Mutating a minibinder against a 2Fe-2S ferredoxin

The surface that concerns us lies on a 2Fe-2S ferredoxin from Pseudomonadota, a member of a family of small iron-sulfur electron carriers. It is made up of short helical stretches, the loops beside them and a little strand. It holds several glutamates and aspartates, along with a phenylalanine, a proline, leucines and alanines.

The target had this sequence: MPKLLVRKHELICPHEVILDVNEGDNLCEVLLKNEINIEHACEMSRACTTCHVVLRAGFNSVVAPEEDEEDLLDRAWGLEAESRLSCQVIVGKEDLEIEIPKYTINHARE

The binder, a helical protein of 73 residues, began as: GMSPEEFKKALEEVRKNRDILIKGARKLLRYVIKNRDKELASIFMEFLREVKDLIPNPVIYERLENQAKRVQQ

All the structures and all the shifts in binding described here came from computation, and none was checked by experiment. A script chose the mutations and applied them to the parent sequence, meaning the best design up to that point, against which each trial was then judged. At the outset the parent sequence was the starting design, which could not be placed on the target with any certainty.

Trial 1. We begin in a loop of the binder, where N57Y was predicted to be damaging. A small polar amide gave way to a large aromatic ring just ahead of helix 4. Neither version settled into a reliable position on the target, so there were no contacts to explain the drop, and N57 stayed.

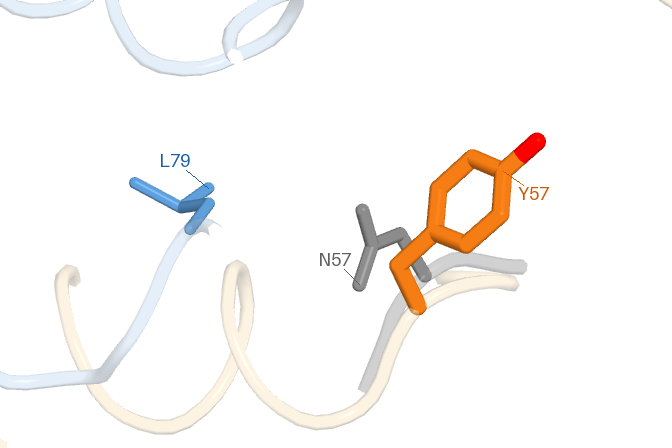
The binder mutation N57Y near target L79, with the old side chain in gray, the new one in orange and the target's residues in blue. Each close-up shows one of several predicted models, with close polar atoms joined by dashes; some don't hold up in repeat predictions, and the text doesn't count them.

Trial 2. With R63E/Q67A, both in helix 4, computed binding went down. The pair reversed one charge and trimmed a polar side chain to a methyl group. Extra negative charge might be unwelcome on such an acidic target, but that was only a guess, since the placement was uncertain before and after. Both mutations were dropped.

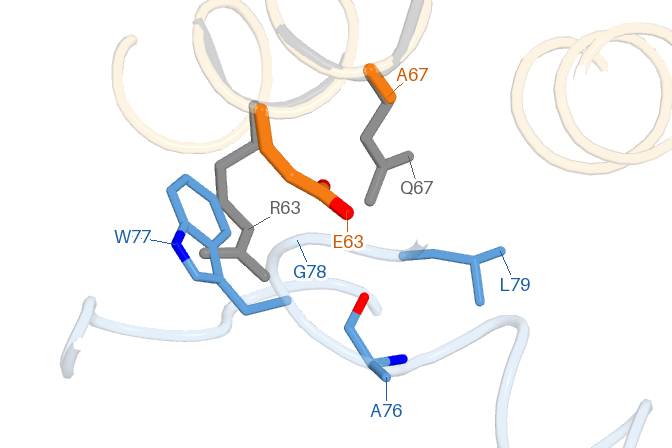
R63E/Q67A beside target A76, W77, G78 and L79, with the old binder laid onto the new pose.

Trial 3. S42R, in helix 3, was predicted to be tolerated, ranking about level with the parent sequence. A long, positively charged side chain at this spot did not give the binder a definite place to sit. With nothing gained, the serine was kept.

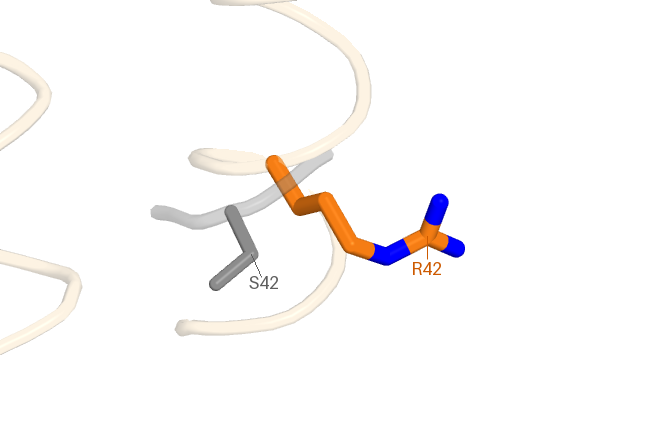
S42R on the binder, with no target residue close enough to be drawn.

Trial 4. The conservative mutation V59L, in helix 4, ranked lower. Leucine is as hydrophobic as valine, but it is longer and branches farther from the backbone. Without a trustworthy model of either complex, we could not say why that mattered. The binder retained V59.

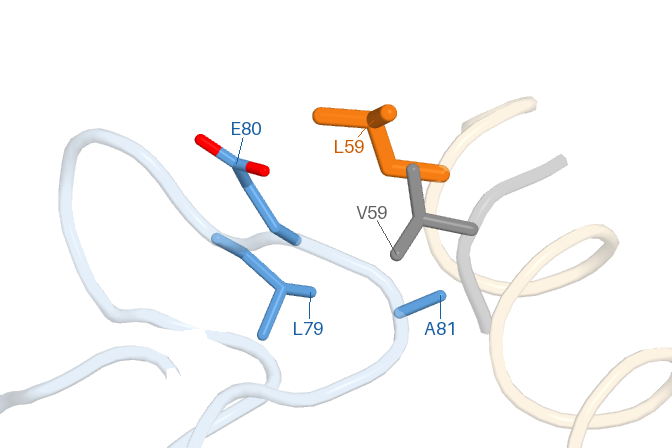
V59L alongside target L79, E80 and A81.

Trial 5. Back in the binder's loop, N57D left predicted affinity essentially unchanged. Aspartate has nearly the shape of asparagine, so the position may have cared more about size than charge, which would also fit the result with tyrosine. The docking remained uncertain, and the parent sequence was still the starting design.

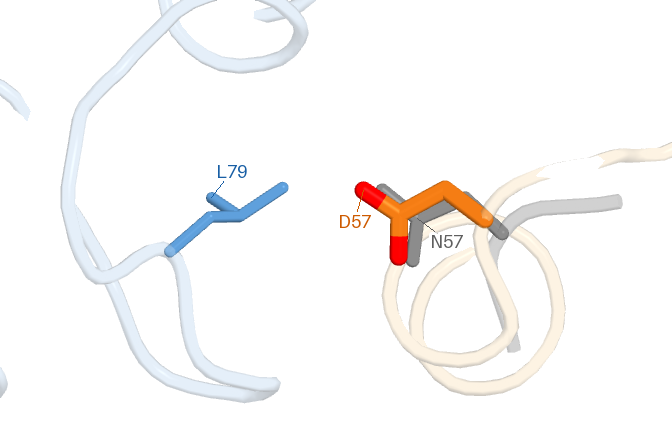
N57D in the neighborhood of target L79.

Trial 6. N66I, in helix 4, was predicted to be advantageous. For the first time the binder took up a well-defined position, with the new isoleucine resting against target F59 and A81. The likely reason was that an aromatic ring and a methyl group offer a polar amide little, whereas isoleucine can cover them and shield them from water. This was a single mutation, so the credit belonged to it, and it entered the parent sequence.

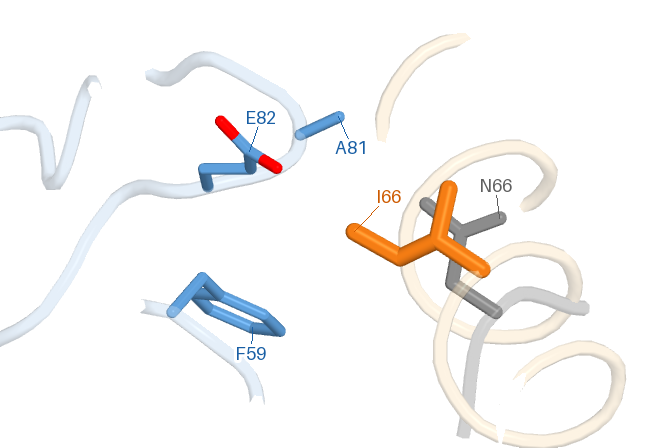
N66I with target F59, A81 and E82.

Trial 7. R63Y/R70K was expected to reduce affinity sharply. Now we could see what these two helix 4 arginines had been doing. Binder R63 had formed a salt bridge with target E70, lain against L79 and A81, and hydrogen bonded to the backbone of E80, A81 and S83. Binder R70 had leaned on target N60 and bonded to its backbone. After the mutations, the complex could no longer be modelled reliably. Tyrosine has neither the charge nor the several hydrogen-bond donors of arginine, which made position 63 the likelier culprit, although the two changes were not separated. Neither was kept.

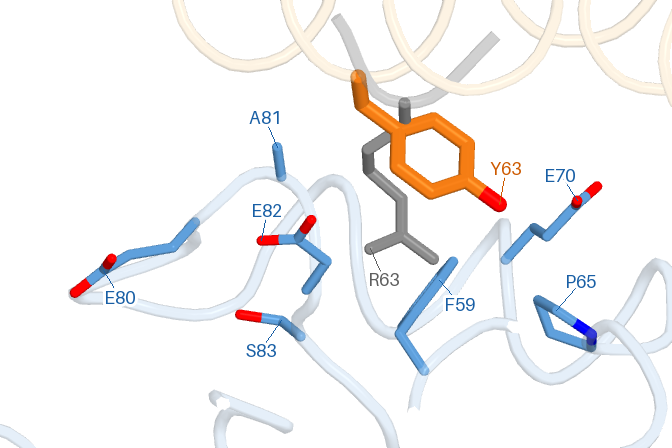
R63Y among target F59, P65, E70 and the stretch from E80 to S83.

Trial 8. Predicted affinity decreased with R30F/I60K/R70L. In helix 2, phenylalanine still touched target E66, but lacked the salt bridge to it and the hydrogen bond to the P65 backbone that R30 had made. In helix 4, binder K60 reached the backbone of target D74, which isoleucine had only grazed, while L70 stayed against target N60 without the hydrogen bond. Elsewhere, binder R26 gained a salt bridge to target D71 and binder K23 lost its bridge to E67. The polar losses may have outweighed the gains, and the whole set was discarded.

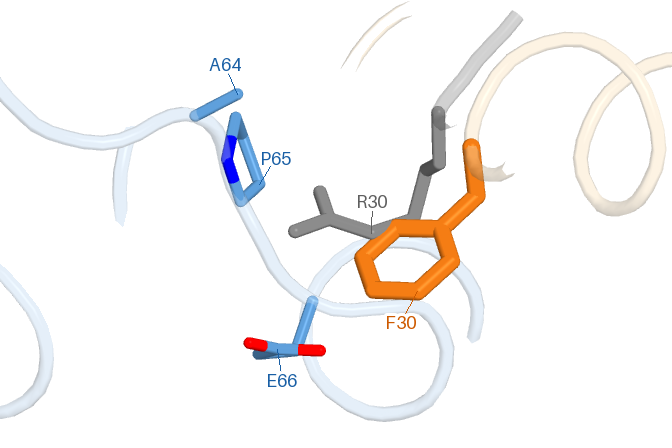
R30F next to target A64, P65 and E66.

Trial 9. K27R/E62P ranked lower than the parent sequence. Locally, both looked helpful: R27 in helix 2 formed a salt bridge with target E67, and P62 in helix 4 sat against target A81, where the old side chains had hardly made contact. However, binder R63 lost its hold on target L79 and the E80 backbone and came close to the positively charged R84. Binder Q67 also lost a hydrogen bond to target E70. Proline cannot donate a backbone hydrogen bond, so it may have disturbed helix 4, but it was not tested alone. K27 and E62 remained.

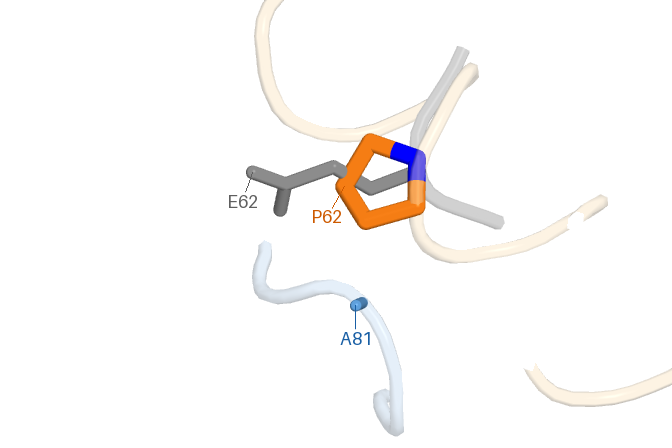
E62P facing target A81.

Trial 10. For K23N/R26Y/E62F, computed binding went down steeply. In helix 2, K23 had made salt bridges to target E67 and D71, and R26 to target E70 and D74, while E62 in helix 4 had merely brushed A81. The variant had no dependable position on the target. Removing two positive charges opposite a row of carboxylates was the most plausible cause, though the phenylalanine could have contributed. The parent sequence stood.

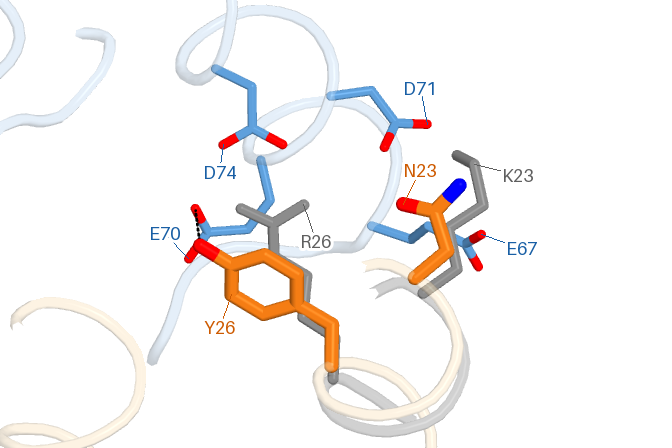
K23N and R26Y opposite target E67, E70, D71 and D74.

Trial 11. R30A/V59Y/R63V was predicted to be severely damaging. It removed the links from binder R30 to target P65 and E66, put a bulky ring where binder V59 had nestled against L79 and E80, and took away the salt bridge and backbone bonds of R63. The binder again lost its defined placement. No one mutation could be blamed, although every variant lacking R63 had now fared badly. None of these was carried forward.

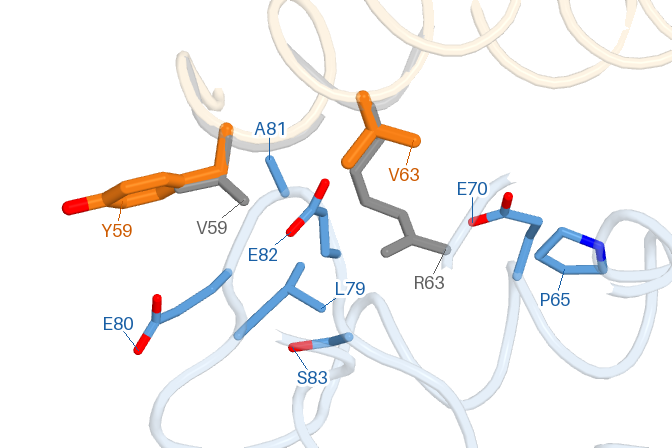
V59Y and R63V near target P65, E70 and L79 through S83, with the variant laid onto the earlier design's pose.

Trial 12. R26K/Q67Y was expected to enhance affinity. Binder Q67 had touched target F59 and hydrogen bonded to E70. Tyrosine gave up that bond but spread across F59, A64 and P65, a nonpolar patch well suited to a ring. Lysine at binder position 26 kept the salt bridge to target D74 and exchanged the one to E70 for one to D71. Binder I60 also settled against D74, and binder R70 found new hydrogen bonds to the target F59 backbone and to N60, while losing its bond to the N60 backbone. Broader nonpolar contact was a reasonable explanation, though this trial alone could not divide the credit. Both mutations joined the parent sequence.

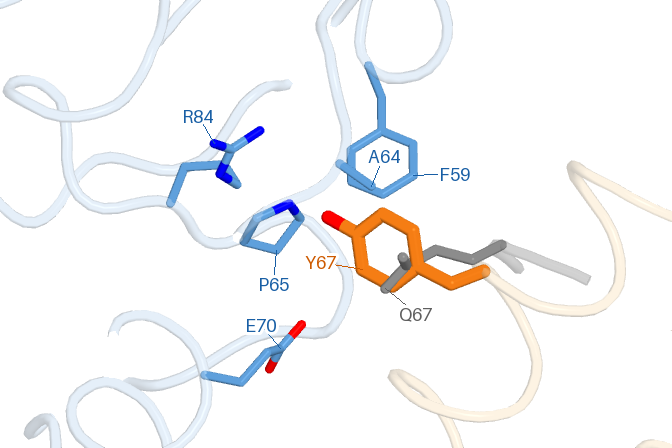
Q67Y with target F59, A64, P65, E70 and R84.

Trial 13. With R70P, predicted affinity decreased drastically. The binder's arginine had been hydrogen bonding to target N60 and to the backbone of F59 and V62, whereas proline only skimmed N60. The damage extended to helix 2, where K26 lost target D71 and I33 lost A64. Besides removing those hydrogen bonds, a proline this far along helix 4 probably distorted its backbone. The mutation was rejected.

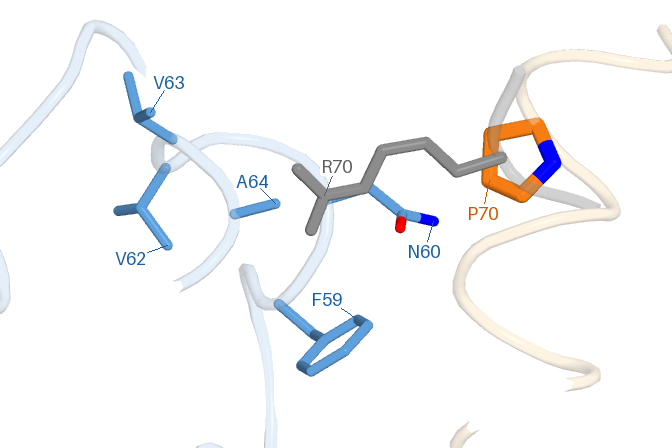
R70P beside target F59, N60, V62, V63 and A64.

Trial 14. I60V/Y67W, both in helix 4, ranked lower. Tryptophan covered the same target residues as tyrosine, F59, A64 and P65, so its extra bulk reached nothing new. The shorter valine no longer met target D74. Binder K26 also lost its salt bridge to D71, and binder R70 its hydrogen bond to target N60, although R30 came to touch E67. The larger ring may have nudged the binder out of position, but the valine could also have been responsible. I60 and Y67 were retained.

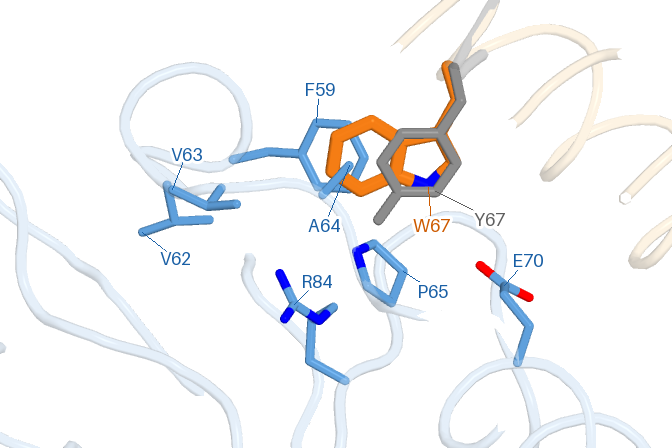
Y67W against target F59, V62, V63, A64, P65, E70 and R84.

Trial 15. I33V/Y67E was expected to reduce affinity greatly. Binder I33, in helix 2, had rested on target A64, and Y67 on F59, A64 and P65. With both changed, the complex became uncertain again. Glutamate put a negative charge on a nonpolar patch close to target E70, which seemed a much harsher change than removing one carbon from isoleucine. The pair was set aside.

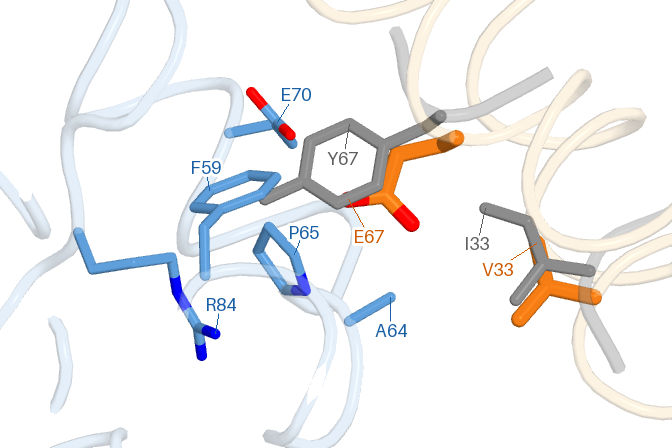
Y67E and I33V, shown with target F59, A64, P65, E70 and R84.

Trial 16. K26R restored the binder's original residue, and computed binding went up. Arginine formed salt bridges with target E70 and D74, where lysine had paired with D71 and D74. Binder R30 gained a salt bridge to target E67, while binder I60 lost its contact with D74. The broad guanidinium group perhaps spanned these carboxylates better than a lysine amine. The result also implied that the gain in trial 12 had come from Q67Y. R26 went back into the parent sequence.

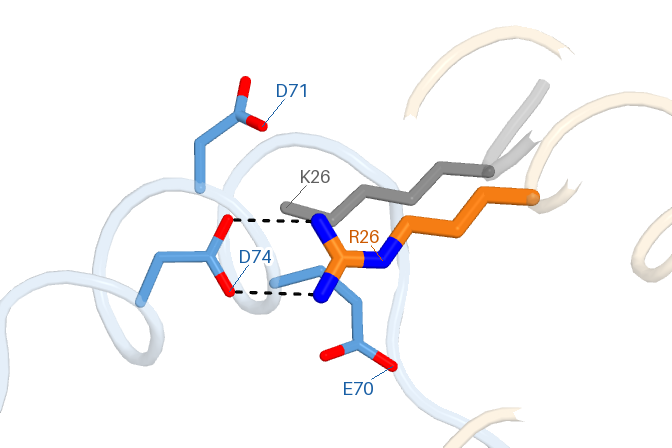
K26R facing target E70, D71 and D74.

Trial 17. K9R/Y67M/R70A ranked higher. Position 9, in helix 1, made no lasting contact with the target as either residue. Methionine held on to target F59 and P65 but not A64, and alanine stayed against target N60 without any of arginine's hydrogen bonds. Binder E62 moved onto target A81, while R63 let go of L79 and the E80 backbone and approached R84, much as in trial 9. These contacts did not explain the improvement. Flexible methionine may have fitted more easily, and alanine favors a helix, but neither was tested alone. The result did suggest that R70's hydrogen bonds were dispensable, and that the proline in trial 13 had hurt mainly through the backbone. All three mutations were carried forward.

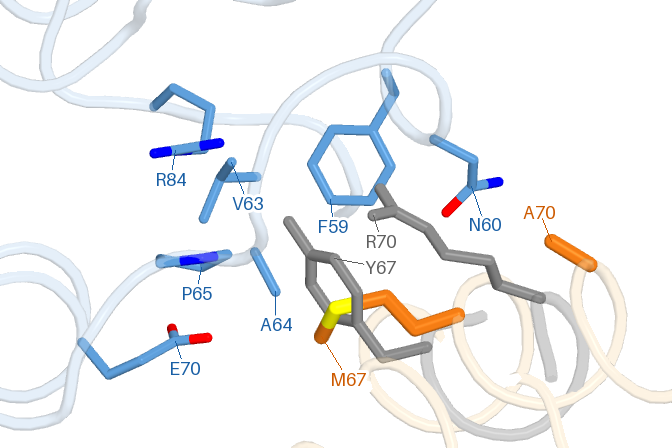
Y67M and R70A with target F59, N60, V63, A64, P65, E70 and R84.

Trial 18. R26K/I33V, both in helix 2, was predicted to be damaging. Lysine kept the same salt bridges to target E70 and D74, and valine, like isoleucine before it, only just reached target A64. The contacts therefore gave no reason for the decline, though it agreed with the preference for arginine in trial 16. The parent sequence was left as it was.

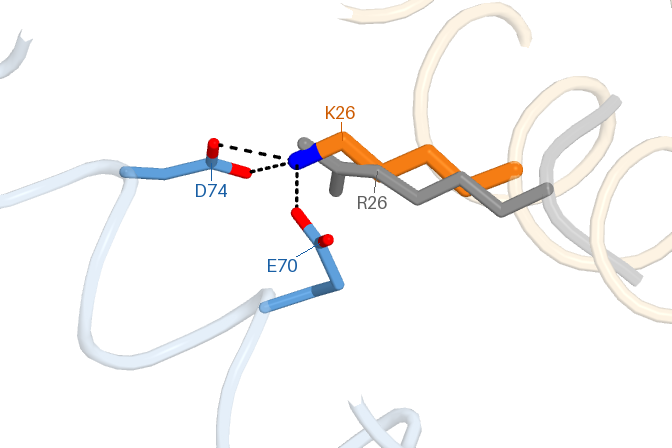
R26K next to target E70 and D74.

The best design overall was thus the one from trial 17, which carried K9R/N66I/Q67M/R70A relative to the start. It ranked far higher than the starting design in predicted binding, and its interface was modelled with confidence.

Its sequence was: GMSPEEFKRALEEVRKNRDILIKGARKLLRYVIKNRDKELASIFMEFLREVKDLIPNPVIYERLEIMAKAVQQ

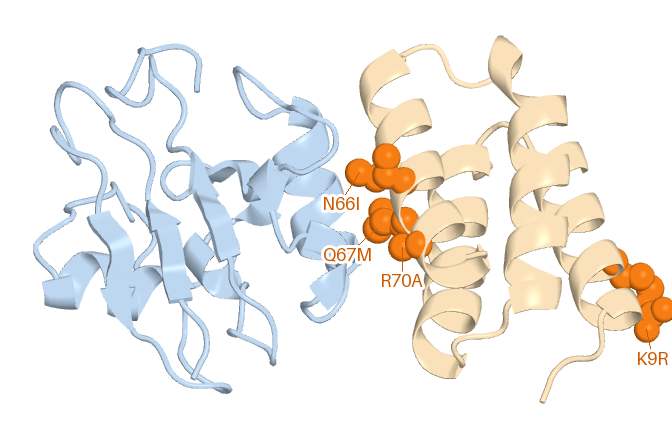
The whole final complex, with the target in pale blue, the binder in pale orange and the side chains that differ from the start as orange spheres.

So what did this target want from a binder? The predictions favored a hydrophobic center on helix 4, with isoleucine at binder position 66 against target F59, A81 and E82, and methionine or tyrosine at 67 over target F59 and P65. Beside that center, binder V59 lay on target L79 and E80, binder E62 touched A81, and a small alanine sufficed at position 70, against target N60.

They also favored positive charge facing the target's acidic helix. Binder K23 paired with target E67, and position 26, better as arginine than lysine, paired with E70 and D74. Binder R63 joined the two regions, forming a salt bridge to target E70 and hydrogen bonds to the backbone of A81 and S83.

The predictions argued against proline in helix 4, a return to asparagine at binder position 66, glutamate or tryptophan at 67, larger side chains at 59, and the loss of positive charge at 23, 26, 30 or 63. Many of those warnings came from combined mutations, so they were less certain than the computed preferences for I66 and R26, each of which was tested on its own.